The target was an HTH rpiR-type domain-containing protein from Ramlibacter.

Target sequence: MLDRIRSMGPRLPPAERRVGELALKDPAAFSRWPVSEIAKRSGVSTPTVVRFCRSLGYDGLTDLKERLARMTSTEPPHGR

Starting minibinder: SNMSEEEIQNRIALPAAPHGDEAERLIKTGKFKGTIEELKEIVKQKVKRELGIGPALADKFVDDLFKDILAAQ

Modelled complex:
């Protein structure tokens, strides 16, 4: 999932790219923030955060956050 | 309904996202025959009809969306 954010990031609209950059900086925190906090920290509106999730192929922020939480809890720094 | 703020945004913002994607594509390619304000109004009407939300919430949602799209150009 983080690899998808990295690979698709350059192809995203610039506002959605800011959301992706935040997610890559701190995936665990990103997975815990409400949509309003993500929007605030990315400098975008909440509709843009939801569009970011859709652009990555997820069914919204809840789906994305569940996948991030799974990765950060089941993939230690070395693991997959 | 008594949904949380995050649930409301996911249930409203997610179904409306394709309209934002289409609008951004039209703006980037220059293929929309009309003004940006006309396109914004079309999107506002679609959001109001499809989601059944009040006009003030629809207007704010679409205004915020277009602000981000236009700042990115």
């Amino acid at each position: 999932m983080l690899d998808r954010i990295r690979s698709m990031g350059p192809r995203l609209p610039p506002a959605e790219r800011r959301v992706g950059e935040l997610a890559l900086k701190d995936p665990a925190a990103f997975s815990r923030w409400p949509v309003s906090e993500i929007a605030k920290r990315s400098g975008v509106s909440t509709p843009t955060v939801v569009r970011f999730c859709r652009s990555l192929g997820y069914d919204g922020l809840t789906d994305l956050k569940e996948r991030l939480a799974r990765m950060t809890s089941t993939e230690p720094p070395h693991g997959r | 309904s008594n949904m949380s703020e995050e649930e409301i945004q996911n249930r409203i913002a997610l179904p409306a996202a394709p309209h934002g994607d289409e609008a951004e594509r039209l703006i980037k390619t220059g293929k929309f025959k009309g003004t940006i304000e006309e396109l914004k109004e079309i999107v506002k009407q679609k959001v109001k009809r499809e989601l059944g939300i009040g006009p003030a919430l629809a207007d704010k949602f679409v205004d915020d969306l277009f602000k981000d799209i236009l700042a990115a150009q």

All structures and binding outcomes were computed predictions, with no experimental measurements behind them.

The first mutant was Glu6Ala/Leu14Phe/Asp64Glu. In the binder's first helix, Glu6 had no steady partner and Leu14 rested against target Val50, Asp59 and Gly60; in its third, Asp64 met target Ser45. Predicted binding seemed level with the starting design, which remained the current lead. The binder shifted, with Phe14 retaining target Val50 and Gly60, while Ala6 and Glu64 only grazed the surface.

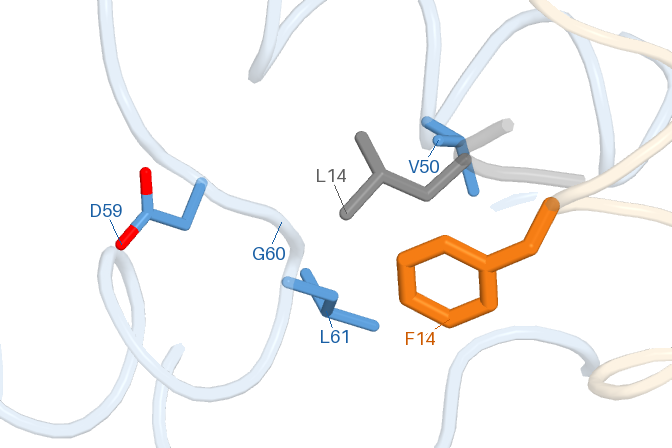
Leu14Phe (old side chain gray, new orange) beside target Val50, Asp59, Gly60 and Leu61 (blue). In every panel, a dashed line is a polar contact in that particular model; the discussion ignores those that don't recur across predictions.

Glu6Leu/Pro18Asp/Asp68Val changed Glu6 together with Pro18, which lay against target Arg54, and third-helix Asp68, which hydrogen-bonded to target Ser45 and Thr48. Against the current lead, computed affinity was lower. No reliable binding mode emerged; valine cannot form those hydrogen bonds, but its contribution was not isolated.

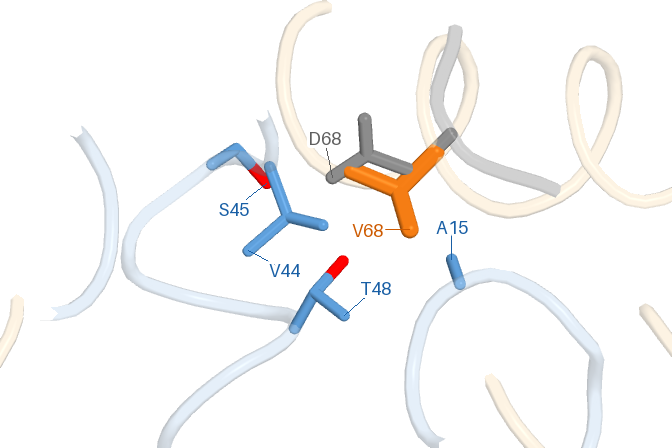
Asp68Val, overlaid on the earlier pose, near target Ser45 and Thr48.

Leu14Asn placed a polar amide where leucine had touched target Val50, Asp59 and Gly60. The modelled strength of binding shrank. The binder could not be placed confidently, perhaps because asparagine gave up nonpolar contact without offering anything in return.

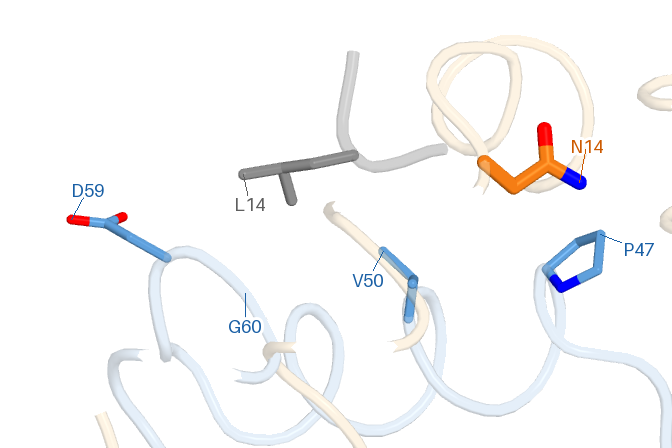
Leu14Asn, overlaid on the earlier pose, near target Val50, Asp59 and Gly60.

Asp68Asn neutralized the side chain bonded to target Ser45, including its backbone, and Thr48. This mutant was expected to bind more weakly than the current lead. Its placement was uncertain, but since asparagine nearly preserves the shape, the site probably needed a charged hydrogen-bond acceptor.

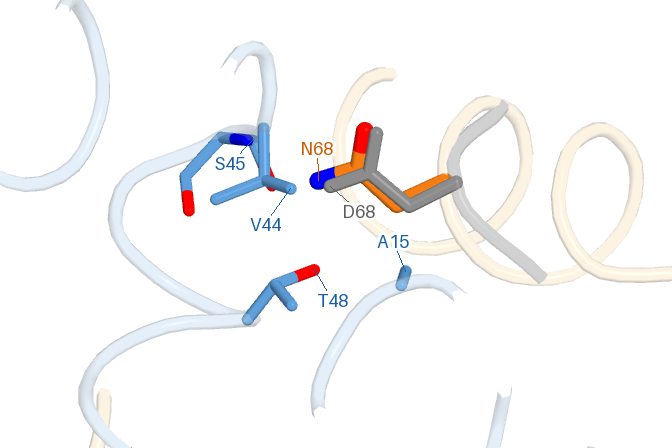
Asp68Asn, overlaid on the earlier pose, near target Val44, Ser45 and Thr48.

Asp64Ile/Asp68Trp/Ala72Phe put bulky hydrophobic groups on the third helix, replacing both aspartates beside target Ser45 and an alanine touching target Pro14. Predicted binding appeared weaker than for the current lead. No dependable complex resulted, possibly reflecting crowding and lost hydrogen bonds.

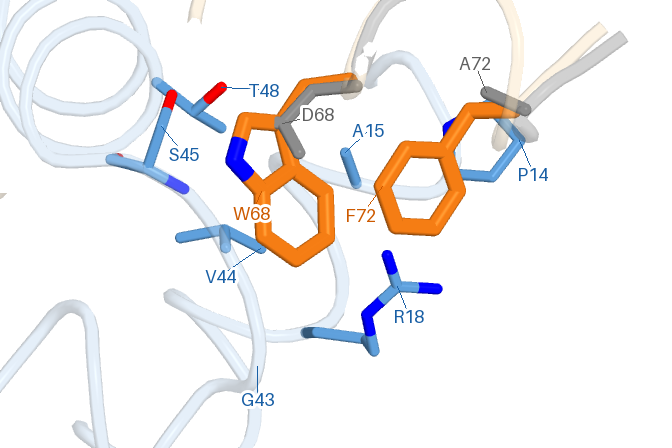
Asp68Trp/Ala72Phe, overlaid on the earlier pose, near target Pro14, Ser45 and Thr48.

Asp21Glu/Phe61Leu/Leu65Gln altered first-helix Asp21, salt-bridged to target Arg51 and Arg54, and two third-helix residues covering target Pro47. Computed affinity fell below that of the current lead. The geometry was unresolved, and poorer burial of the proline was only one possible cause.

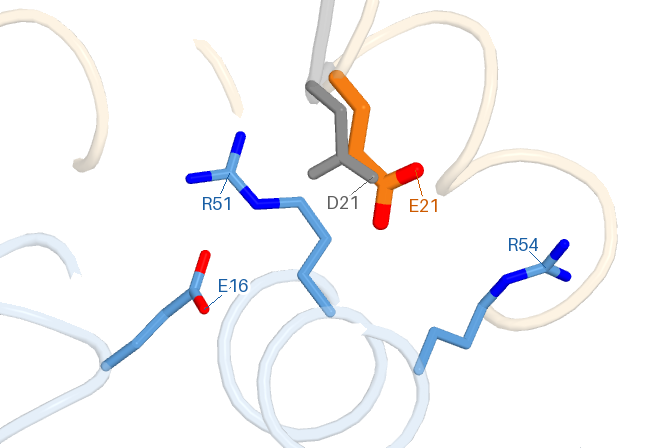
Asp21Glu with target Glu16, Arg51 and Arg54.

Glu24Leu removed a first-helix carboxylate that touched target Pro13, lay near target Glu16 and paired with target Arg51. Binding weakened in the prediction. No trustworthy arrangement was found, but the salt bridge was apparently worth more than relief from the neighboring negative charge.

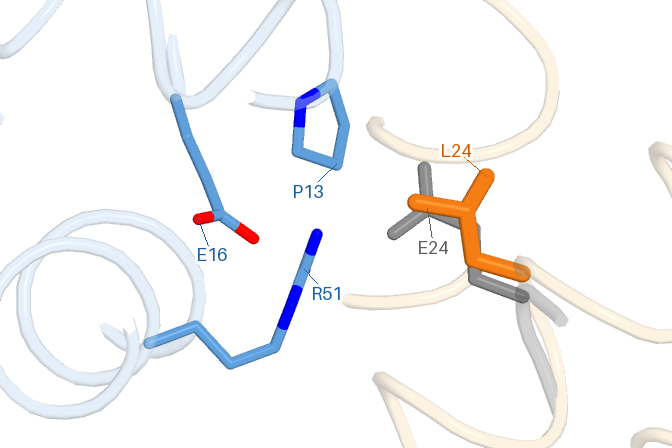
Glu24Leu with target Pro13, Glu16 and Arg51.

Glu24Lys reversed the same charge between target Glu16 and Arg51. The expectation was weaker binding than for the current lead. The binder again lacked a well-defined position; any attraction to the target's glutamate presumably could not offset placing a cation beside its arginine.

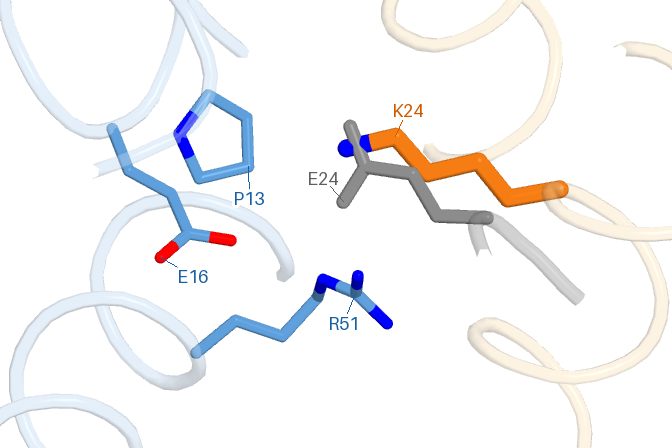
Glu24Lys with target Pro13, Glu16 and Arg51.

Asp21Gly/Leu65Ile/Ile69Tyr changed residues around target Arg51, which binder Asp21 had paired with, Leu65 had leaned on and Ile69 had brushed. Modelled binding seemed weaker than for the current lead. Without a credible complex the cause stayed open, although glycine and β-branched isoleucine might have destabilized their helices.

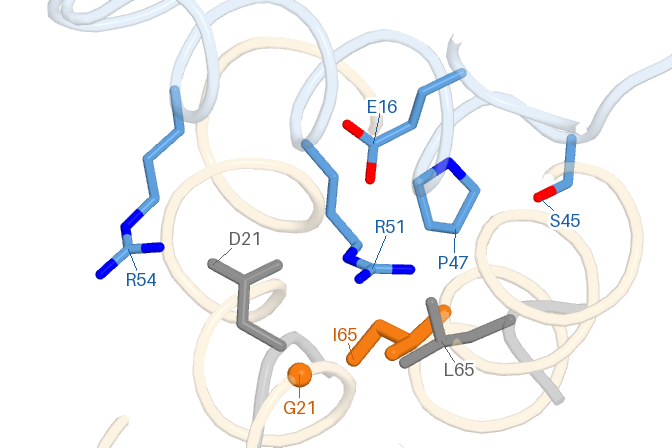
Asp21Gly/Leu65Ile, overlaid on the earlier pose, near target Pro47, Arg51 and Arg54.

Ala13Phe enlarged a first-helix residue touching target Val50. Predicted affinity was similar to that of the current lead, which was retained. The ring additionally reached target Thr46 and Pro47, but binder Leu65 lost its contact with that proline, so the changes may have cancelled.

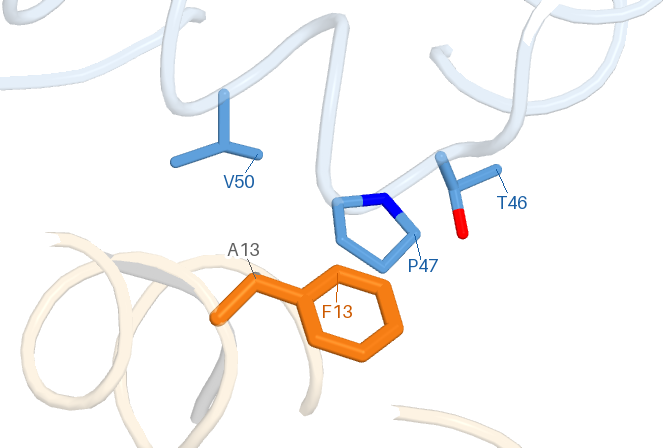
Ala13Phe with target Thr46, Pro47 and Val50.

Pro18Thr/Asp21Ser/Glu22Gln modified the first helix. Binder Pro18 had rested on target Arg54, Asp21 had bridged target Arg51 and Arg54 while close to target Glu16, and Glu22 had no steady partner. The predicted strength of binding grew greatly, and this mutant became the current lead. Thr18 now hydrogen-bonded to target Arg54, and Ser21 to target Arg51. Neither binder position 21 nor Glu24 still held a negative charge near target Glu16, and binder Glu6, Ala13 and Ala16 settled against target Pro34, Thr46 and Pro47, respectively. Neutral hydroxyls plausibly satisfied the arginines with less repulsion, and removing proline may have relaxed the helix, but no mutation could be credited alone.

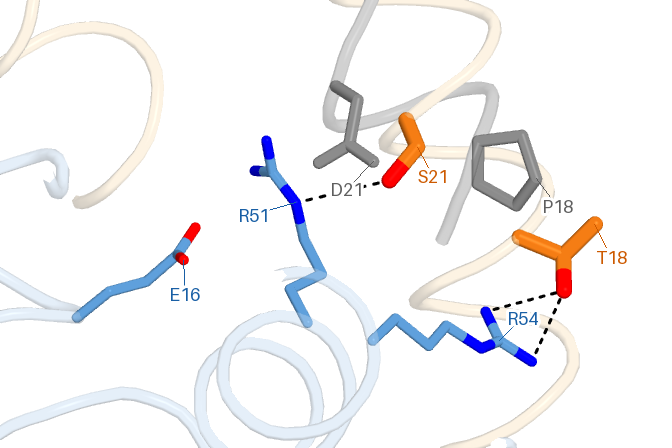
Pro18Thr/Asp21Ser with target Glu16, Arg51 and Arg54.

On this background, Glu24Asp shortened the side chain paired with target Arg51. It was expected to bind on par with the current lead and was not adopted. Aspartate kept the salt bridge, suggesting that charge mattered more than length.

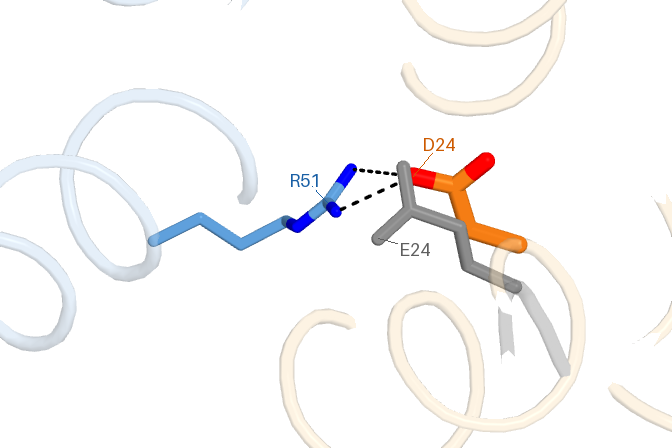
Glu24Asp with target Arg51.

Phe61Leu, now alone, removed the ring lying over target Thr46 and Pro47. Computed binding looked weaker than for the current lead. Leucine reached only the proline, so the broader aromatic face probably covered this patch better.

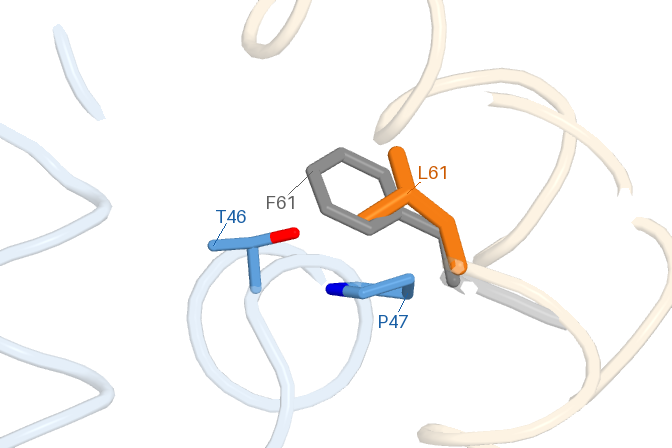
Phe61Leu with target Thr46 and Pro47.

Leu14Lys introduced a positive charge where leucine met target Val50. Relative to the current lead, predicted affinity was lower. Lysine kept that contact and even formed a salt bridge with target Asp59, so the contacts did not readily explain the loss; repulsion from nearby target Arg54 was one possibility.

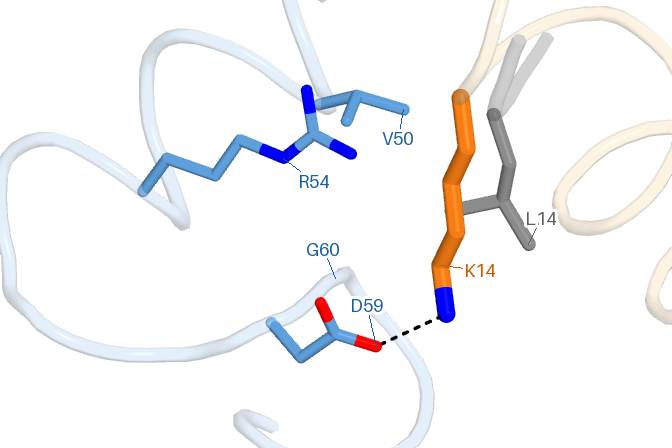
Leu14Lys with target Val50, Arg54, Asp59 and Gly60.

Ala17Leu enlarged a first-helix residue tucked against target Pro47 and Val50. The modelled strength of binding dropped sharply. No convincing complex remained, most likely because a space suited to a methyl group could not accommodate leucine.

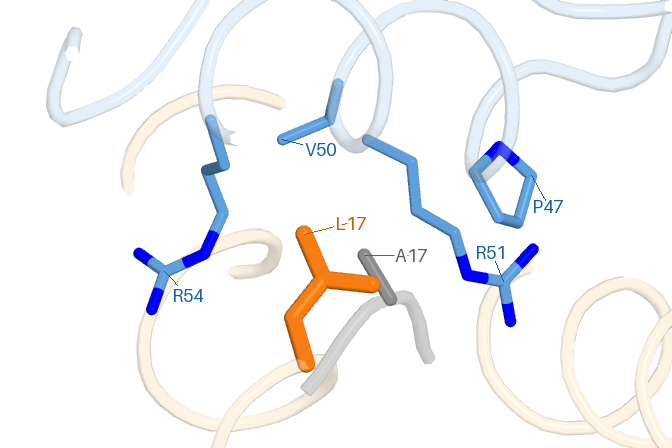
Ala17Leu with target Pro47, Val50, Arg51 and Arg54.

Thr18Ser removed a methyl group from the residue hydrogen-bonded to target Arg54. Binding was expected to match the current lead, which stayed unchanged. Serine preserved the bond, implying that the hydroxyl was the useful feature.

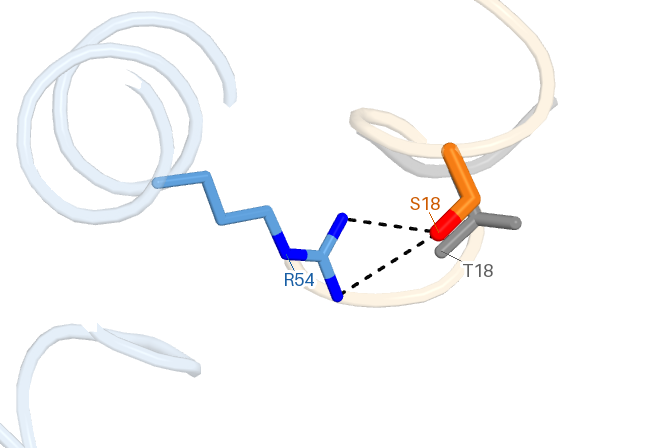
Thr18Ser with target Arg54.

Glu6Asp shortened a residue that, in the current lead, touched target Pro34 and paired with target Lys65. Predicted binding seemed stronger, and the mutation was carried forward. Asp6 kept the proline contact but exchanged the salt bridge for a hydrogen bond to the backbone of target Val35, a residue that binder Asn10 now also touched. A short, less flexible carboxylate held by the backbone may have anchored the helix better than the ion pair.

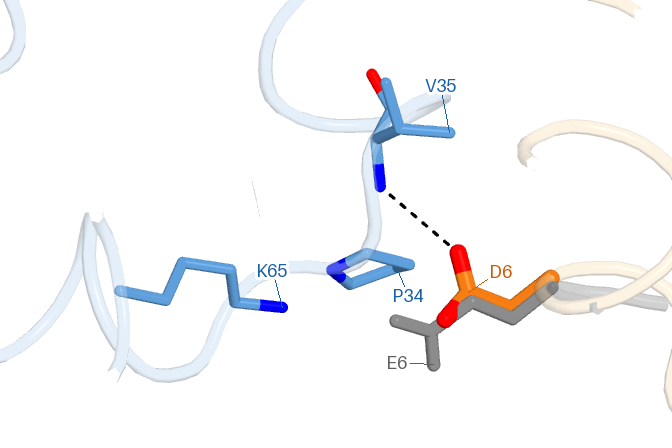
Glu6Asp with target Pro34, Val35 and Lys65.

Leu14Glu placed a negative charge at the contact with target Val50. Computed affinity was higher, making this mutant the current lead. Glu14 gave up that packing, and its backbone hydrogen-bonded to target Arg54. The same bond had appeared with Phe61Leu and Thr18Ser without any gain, so it was unlikely to be the whole explanation. Attraction to the arginine-rich surface would better fit the losses with neutral asparagine and positive lysine, although no salt bridge was seen.

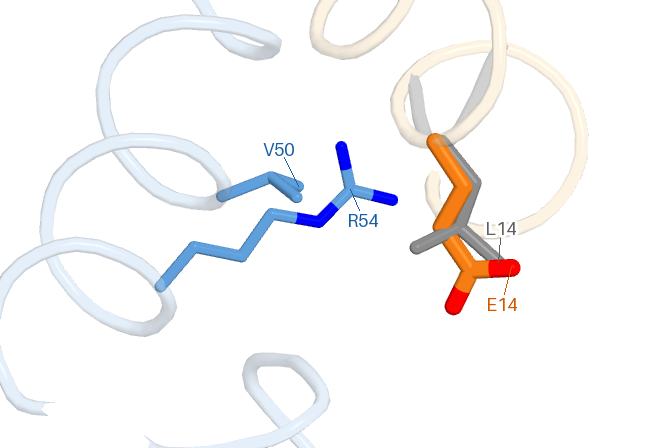
Leu14Glu with target Val50 and Arg54.

Ile69Leu moved the branch point of a third-helix side chain that only skimmed target Arg51. The predicted strength of binding declined, and isoleucine was kept. Leucine made the same marginal contact, leaving the loss unexplained by the interface.

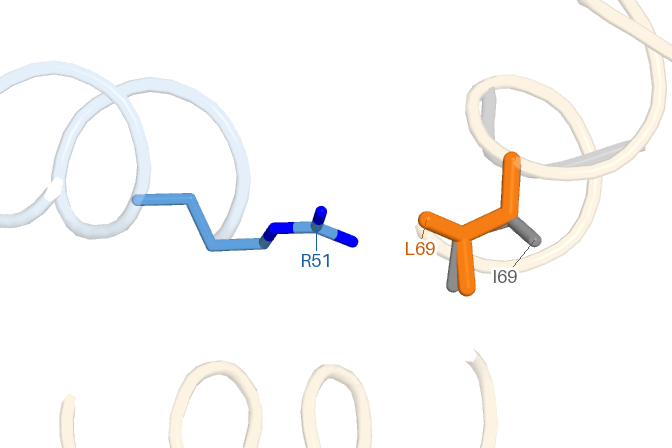
Ile69Leu with target Arg51.

The best design overall, predicted to bind far more strongly than the start, was Glu6Asp/Leu14Glu/Pro18Thr/Asp21Ser/Glu22Gln: SNMSEDEIQNRIAEPAATHGSQAERLIKTGKFKGTIEELKEIVKQKVKRELGIGPALADKFVDDLFKDILAAQ

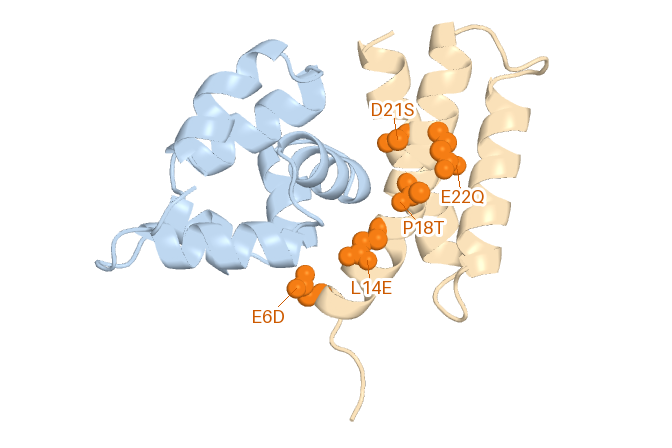
The final complex, with the target pale blue, the binder pale orange and the mutated side chains as orange spheres.

Taken together, the predictions favored a close-fitting nonpolar center over target Thr46, Pro47 and Val50, supplied by a small residue at binder position 17 and an aromatic ring at 61, alongside Ala13, Ala16 and Leu65. Around target Arg51 and Arg54, they favored carboxylates at binder positions 14 and 24 and small hydroxyl residues at 18 and 21, although that pair was introduced only together with Gln22. Aspartates suited the flanking anchors, with binder Asp6 bonded to the backbone of target Val35 and binder Asp68 to target Ser45 and Thr48. In the binder, the predictions disfavored bulk at 17, loss of negative charge at 24 or 68, lysine or asparagine at 14, and leucine at 61 or 69.